# Mutating a nanobody against a Winkia ATP-binding protein

The target is an ATP-binding protein from Winkia, possibly just one domain of it: MKIKIGLRENSRELIVKTDLDAQALAQEISAAAKEARALVFEAEKQDTVILPATGIAYVQVVTEEPRKVGFGL

The starting nanobody, numbered sequentially rather than by an antibody scheme: QVQLQESGGGLVQAGGSLRLSCATSTHISNINSMAWFRQAPGKEREFVAVLRLKTGITDYANSVKNRFTISRDNAKNTVYLQMNSLKPEDTAVYYCAAGNNTVMLTLAKDYDNWGQGTQVTVSS

Predicted complex (target, then binder):
Amino acid sequence: MKIKIGLRENSRELIVKTDLDAQALAQEISAAAKEARALVFEAEKQDTVILPATGIAYVQVVTEEPRKVGFGL
Amino acid sequence: QVQLQESGGGLVQAGGSLRLSCATSTHISNINSMAWFRQAPGKEREFVAVLRLKTGITDYANSVKNRFTISRDNAKNTVYLQMNSLKPEDTAVYYCAAGNNTVMLTLAKDYDNWGQGTQVTVSS
């Protein structure tokens, strides 16, 4: 799953891949924020992202299109 | 499927220490996270500590921070929970869990590989 993370007081977004589904991610974010813990994302071929949960403004789940049709030929 | 076995539980007086062990059936290099949870009677399983085995990053529940330390011994395929300054509130069954997710997980529902648990009883 590809996500865009909006940061408090920062206009830039982080782009992160995760193998966690959207519902599980939402619950892990909520739990981490309640205790002021960090989220840690460690995907292969991706830099490790350590992110204070209280620094998150929003998370956007990127909907990947199903199989692309017809335009590369 | 990784098999996990906890040991080291027992009865201890308040202010005392215990070290829990979690032995794995596979080399821990094949595991992304090891975590400890605990369950007191009548309560849900709660997060205690997590270790990301690739990076060594750890985190703790606020209730145990600065008293408990998660660590590992790669040669023994074992993860430890050193519990210091124990309180009666720490009385619970302690479970180890293993996960291969790329995110550090702190909720019990996100783990599907569990040990059988070891009882820790802290007397006042």
């Amino acid at each position: 799953m590809k996500i865009k993370i909006g940061l408090r007081e920062n206009s830039r977004e982080l782009i992160v891949k995760t193998d966690l589904d959207a519902q599980a991610l939402a619950q892990e974010i909520s739990a981490a924020a309640k205790e002021a813990r960090a989220l840690v994302f460690e995907a292969e071929k991706q830099d490790t992202v350590i992110l204070p949960a209280t620094g998150i403004a929003y998370v956007q789940v990127v909907t990947e299109e199903p199989r692309k049709v017809g335009f590369g030929l | 499927q990784v098999q996990l076995q906890e040991s080291g539980g027992g009865l201890v007086q308040a202010g005392g220490s215990l070290r829990l062990s979690c032995a794995t059936s596979t080399h821990i290099s094949n595991i992304n996270s090891m975590a400890w949870f605990r369950q007191a009677p009548g309560k849900e399983r709660e997060f205690v500590a997590v270790l990301r085995l690739k990076t060594g990053i750890t985190d703790y529940a606020n209730s145990v921070k600065n008293r408990f330390t998660i660590s590992r011994d790669n040669a023994k395929n074992t993860v430890y929970l050193q519990m210091n300054s124990l309180k009666p509130e720490d009385t619970a069954v302690y479970y180890c869990a293993a996960g291969n997710n790329t995110v550090m997980l702190t909720l019990a529902k996100d783990y599907d590989n569990w040990g059988q648990g070891t009882q820790v009883t802290v007397s006042s």

All structures and effects described here come from computation, not from experiment.

1. The binder's K109, in CDR3, rests against the target's Q27 and hydrogen bonds to it. Might the K109->I mutant be expected to bind more poorly? Yes, poorer binding is expected. The mutant has no reliably modelled binding position. Isoleucine cannot make that hydrogen bond, which may matter in this sequence. The starting design remains the parent sequence.

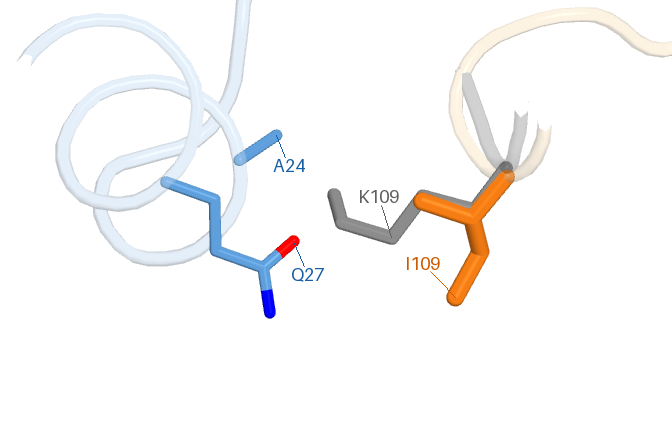
K109->I beside target residues A24 and Q27, with the old side chain gray, the new one orange and the target's residues blue. Here and below, any dashes link polar atoms that lie close in one sampled model; the discussion ignores those that don't recur across predictions.

2. The binder's D110, also in CDR3, lies against the target's E28, putting like charges together. Does D110->F make the binder less effective? No, it is predicted to be about equally effective, and the parent stays. F110 meets the target's A24 and Q27, but binder L107 loses its contacts with E28 and binder K109 no longer nestles against Q27. Gains and losses plausibly cancel.

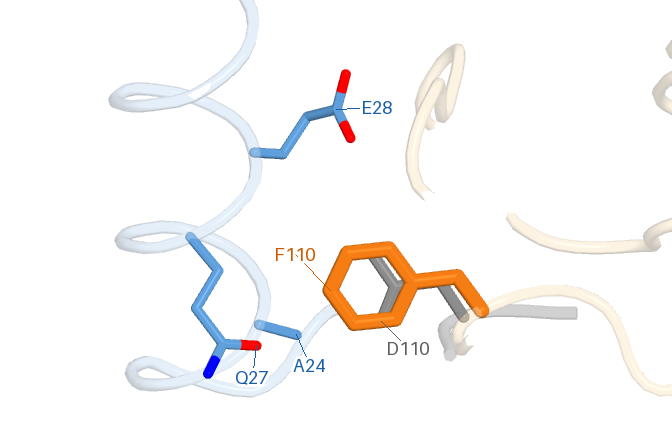
D110->F with target residues A24, Q27 and E28.

3. In CDR3, T102 hydrogen bonds to the target's D19, touches A43 and pairs backbones with E42, while D110 sits by the target's E28. Is T102->I with D110->G an improvement over the parent sequence? No, it is predicted to be a large step backward, with no dependable pose. Isoleucine removes a hydrogen-bonding hydroxyl and glycine may loosen the loop, but their effects cannot be separated.

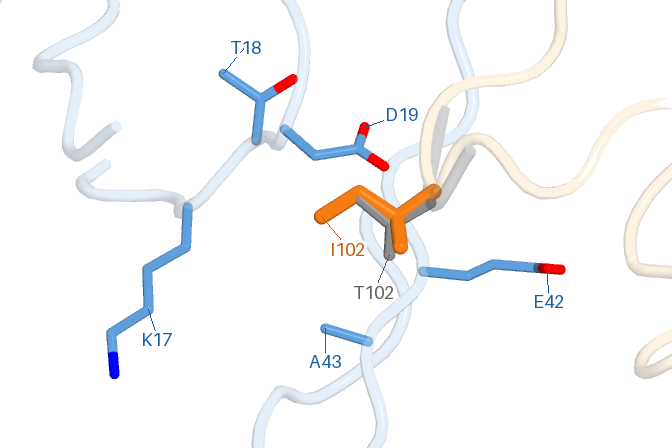
T102->I amid target residues T18, D19, E42 and A43.

4. The binder's N101, in CDR3, only grazes the target's D19 and L20. Does N101->R strengthen, weaken or preserve binding? It strengthens it, by this prediction. R101 lies against both residues and hydrogen bonds to the backbone of D19. The longer side chain probably reaches surface that asparagine could not, and its positive charge suits an acidic neighborhood. This mutant becomes the parent sequence.

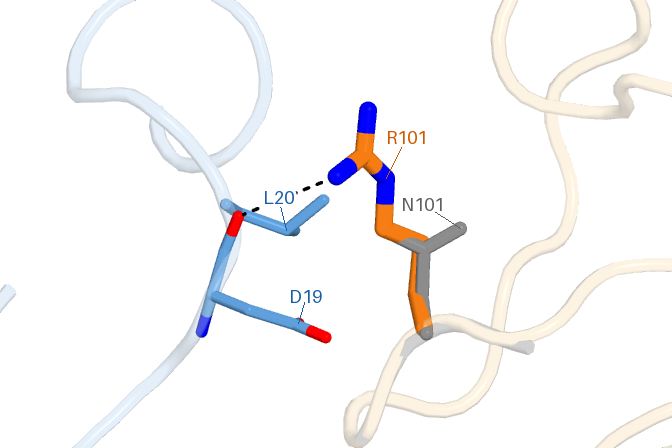
N101->R next to target residues D19 and L20.

5. L107, in CDR3, sits on a target helix at Q27, E28 and A31, and its backbone hydrogen bonds to E28. Might L107->H be expected to bind more poorly? Yes, far poorer binding is expected, and the mutation is dropped. The complex cannot be modelled with confidence. A flat, polar ring is probably a poor substitute for leucine against alanine and the greasy stems of the other side chains.

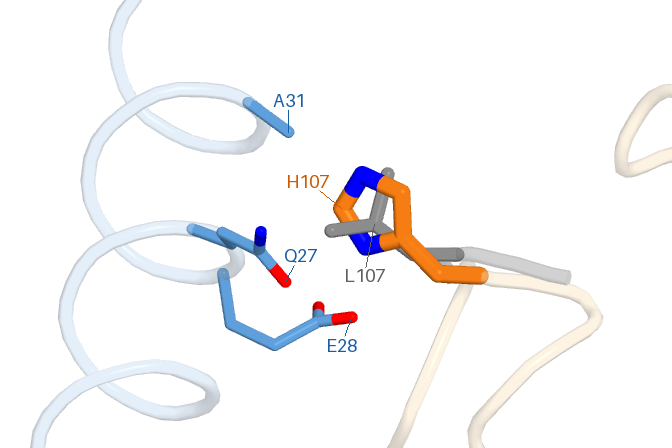
L107->H facing target residues Q27, E28 and A31.

6. T106, in CDR3, hydrogen bonds to the target's E28 and R37, and the binder's D110 is still near E28. Do T106->Y and D110->Y together make the binder less effective? Yes, much less effective, the prediction says, and no convincing pose emerges. Since an aromatic ring was tolerated at 110, suspicion falls on crowding at 106, though this pair cannot establish that.

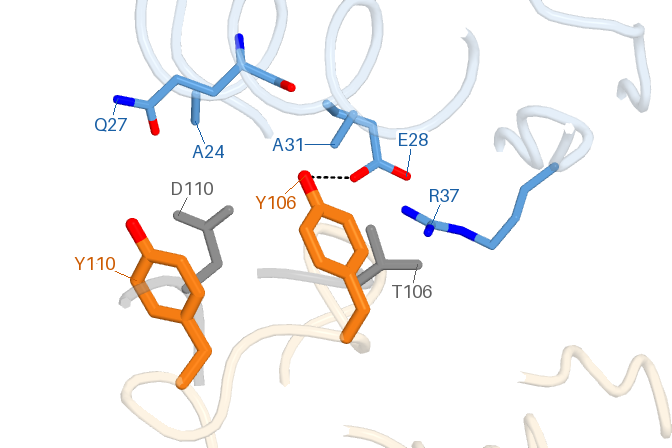
T106->Y and D110->Y with target residues A24, Q27, E28, A31 and R37.

7. In the parent sequence that now carries R101, the binder's K109 still hydrogen bonds to the target's Q27. Is K109->I an improvement here? No, it is predicted to be on par, and is not kept. I109 only brushes Q27, while binder D110 settles against the target's E28. The same mutation hurt earlier, so R101 may have made the lysine's bond dispensable.

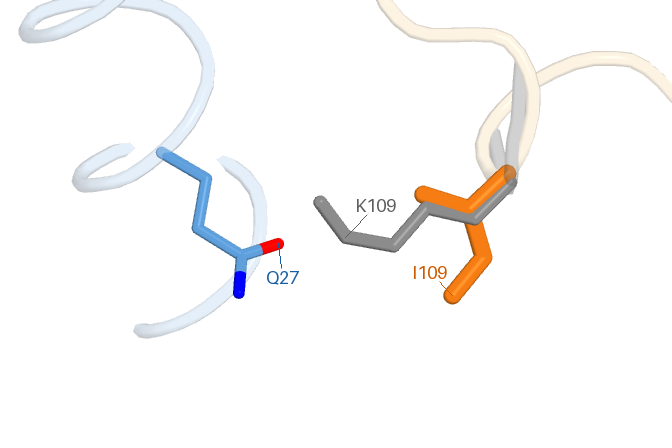
K109->I near target residue Q27.

8. T55, in CDR2, touches the target's E42 and hydrogen bonds to it. What is the best estimate for T55->H: stronger, weaker or preserved binding? Preserved, by this computed estimate, so the parent stands. H55 instead touches and hydrogen bonds to the target's T48, apparently trading one polar partner for another of similar value.

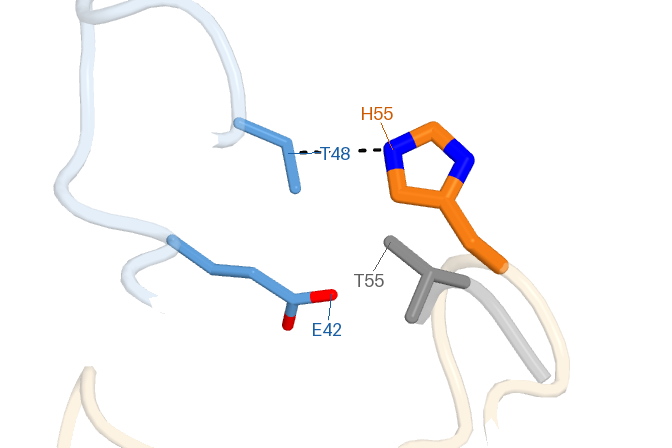
T55->H with target residues E42 and T48.

9. M104, in CDR3, pairs its backbone with the target's strand residue V40 and also lies against it. Might M104->N be expected to bind more poorly? Yes, much poorer binding is expected, and the mutant has no trustworthy pose. Asparagine could in principle keep the backbone bond, so the likelier problem is a short, polar side chain where methionine covered a hydrophobic valine.

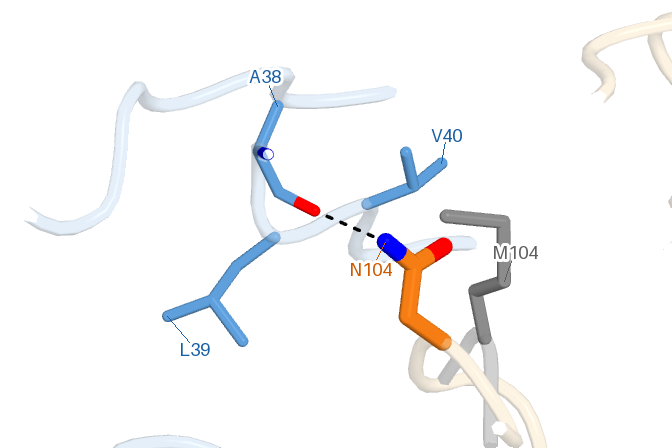
M104->N along target residues A38, L39 and V40.

10. K54, in CDR2, scarcely reaches the target's E42, and the binder's D110 remains close to the target's E28. Do K54->T and D110->S make the binder less effective? Yes, it is predicted to be less effective, and both are discarded. Yet T54 hydrogen bonds to E42 and S110 to E28, so the contacts do not explain the decline. Losing a positive charge near E42 is one possibility, but neither mutation was tested alone.

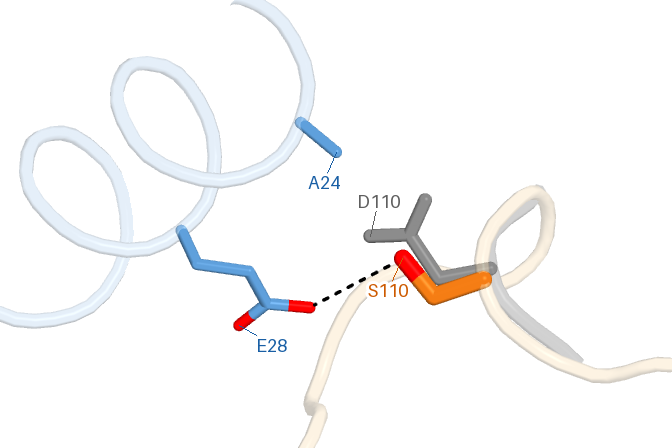
D110->S beside target residues A24 and E28.

11. The binder's T106 links the target's E28 and R37 through hydrogen bonds. Is T106->E an improvement over the parent sequence? No, the prediction is a big step backward, with the binder's placement left uncertain. Glutamate might seem a match for R37, but it also brings negative charge toward E28. Like tyrosine, it is larger than threonine, which suggests a site built for a small hydroxyl side chain.

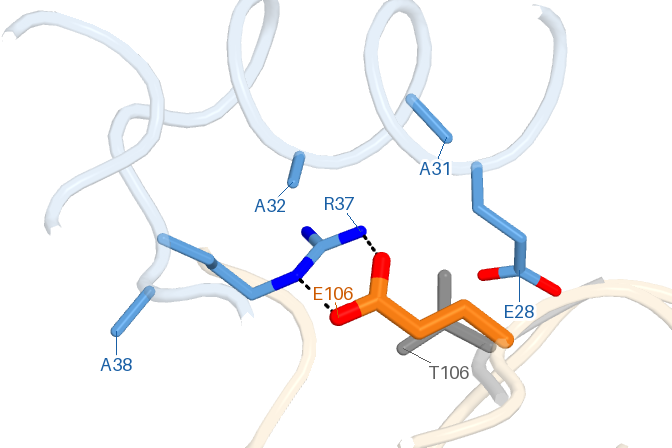
T106->E among target residues E28, A31, R37 and A38.

12. V103, in CDR3, nestles against the target's L20 and F41. Would V103->I strengthen, weaken or preserve binding? It is predicted to preserve it, leaving the parent unchanged. I103 touches the same residues. This hydrophobic patch seems to have room for an extra carbon without rewarding it.

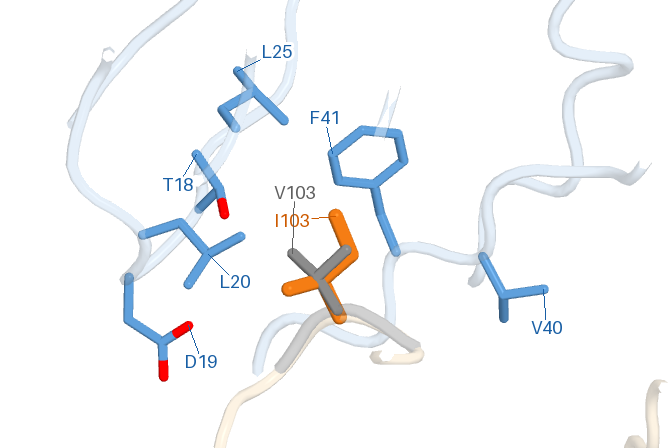
V103->I against target residues including L20, V40 and F41.

13. The binder's T102 is held by the target's D19, E42 and A43, and its L107 by the helix around the target's E28. Might T102->R with L107->N be expected to bind more poorly? Yes, far poorer binding is expected, and the modelled complex is unreliable. Histidine already suggested that 107 dislikes polar replacements, so asparagine could suffice to explain this. The arginine's own effect is unknown.

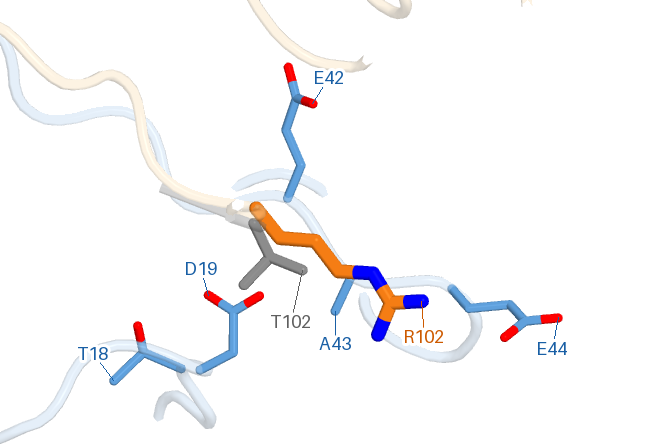
T102->R near target residues T18, D19, E42, A43 and E44.

14. R52, in CDR2, forms a salt bridge with the target's E42, while L105, in CDR3, rests on the target's L20 and E28. Do R52->Y and L105->I make the binder less effective? Yes, less effective by prediction, so neither is kept. Y52 contacts the target's V40, and I105 leaves L20 and only skims E28. Binder K54 takes over the salt bridge, binder T55 shifts from E42 to the target's T48, and binder T102 loses touch with A43. The replacement bridge seems not to cover the losses, and either mutation could be responsible.

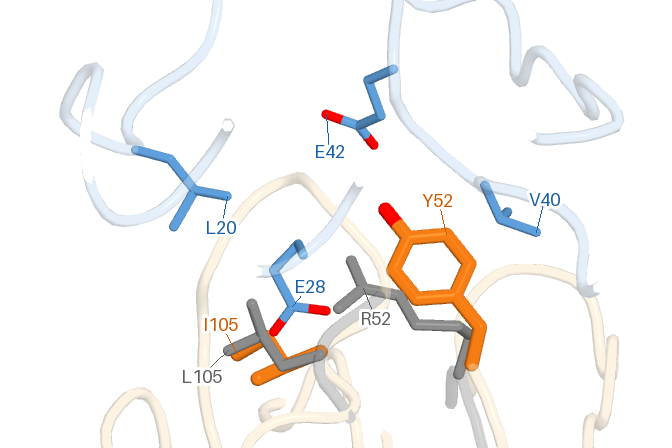
R52->Y and L105->I with target residues L20, E28, V40 and E42.

15. I31, in CDR1, has no lasting contact with the target, and the binder's D110 still faces the like charge of the target's E28. Is I31->L with D110->H an improvement? Yes, a predicted improvement, and both mutations enter the parent sequence. L31 likewise makes no steady contact. H110 lies against the target's A24 and E28 and hydrogen bonds to Q27 and E28, while binder T102 gains a bond to the backbone of the target's E42. Replacing repulsion with a ring that both packs and hydrogen bonds is an attractive explanation, but an indirect contribution from L31 cannot be excluded.

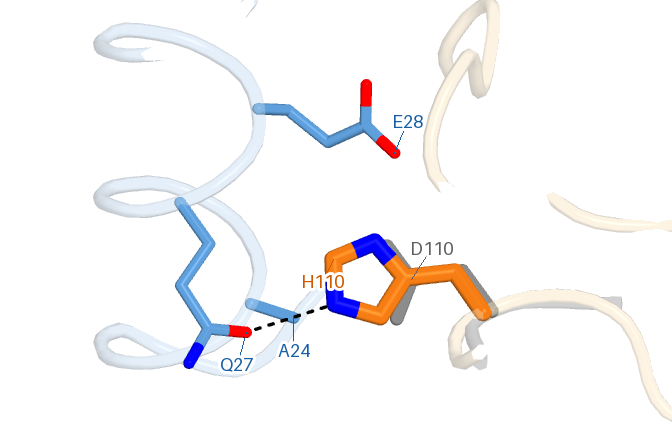
D110->H with target residues A24, Q27 and E28.

16. The binder's T102 now hydrogen bonds to the target's D19 and to the backbone of E42, and touches A43. Does T102->D strengthen, weaken or preserve binding? It strengthens it, by this prediction, and is carried forward. D102 keeps the backbone pairing with E42, adds contact and a hydrogen bond with the target's T18, and bonds to the backbone of D19. These gains apparently outweigh both the like charge of D19 and binder R101's loss of packing against it.

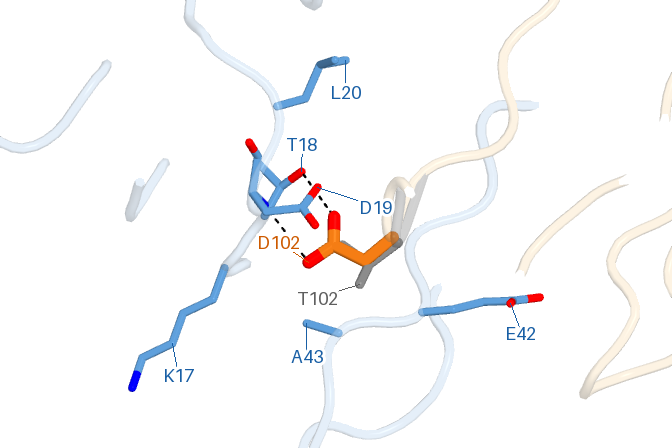
T102->D surrounded by target residues T18, D19, E42 and A43.

17. The binder's T55 hydrogen bonds to the target's E42, while its K109 now hardly meets the target's Q27. Might T55->H with K109->I be expected to bind more poorly? No, similar binding is expected, and the parent is retained. H55 again switches to the target's T48, and I109 stays marginal. Binder K54 now leans on E42, and binder H110 on Q27. Mutations that were each neutral once R101 was present appear to be neutral together.

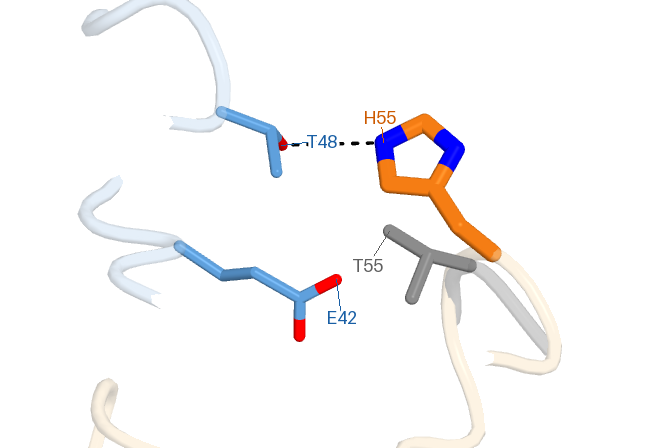
T55->H alongside target residues E42 and T48.

The best design is mutant 16, which carries I31->L, N101->R, T102->D and D110->H. It has a confidently modelled interface and is predicted to bind far better than the start.

Its sequence is: QVQLQESGGGLVQAGGSLRLSCATSTHISNLNSMAWFRQAPGKEREFVAVLRLKTGITDYANSVKNRFTISRDNAKNTVYLQMNSLKPEDTAVYYCAAGNRDVMLTLAKHYDNWGQGTQVTVSS

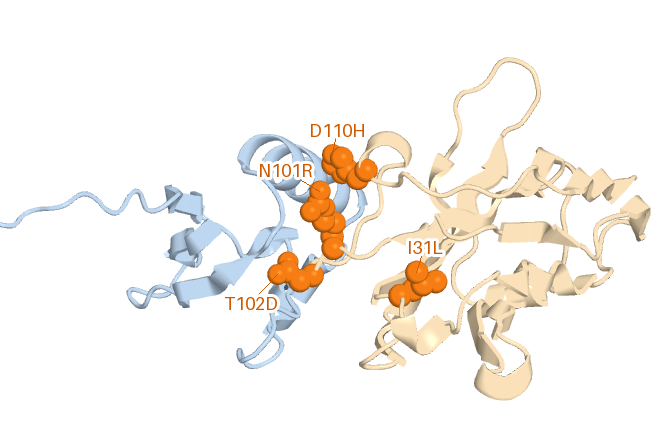
The final complex, with the target pale blue, the binder pale orange and the side chains that differ from the start as orange spheres.

For this target, the predictions favor a CDR3 that spans the strand at V40 and F41 and the helix around E28. The binder needs hydrophobic side chains there: valine or isoleucine at 103, methionine at 104, and leucine at 105 and 107. Small polar residues supply hydrogen bonds, with aspartate at 102 reaching the target's T18 and D19, and threonine at 106 linking its E28 and R37. Arginine at 101 helped when introduced, though it is not a prominent contact in the final model. Histidine at 110 fits the helix, with the caveat that it arrived alongside L31.

Outside CDR3, the favored design keeps binder R52 paired with the target's E42, binder I57 on V40 and I50, binder F47 and D59 against R37, and binder N62 bonded to E35. Binder positions 55 and 109 look more forgiving, the latter only with R101 present. The predictions argue against polar replacements at 104 or 107, against large or acidic side chains at 106, and against assuming that an extra hydrogen bond always helps.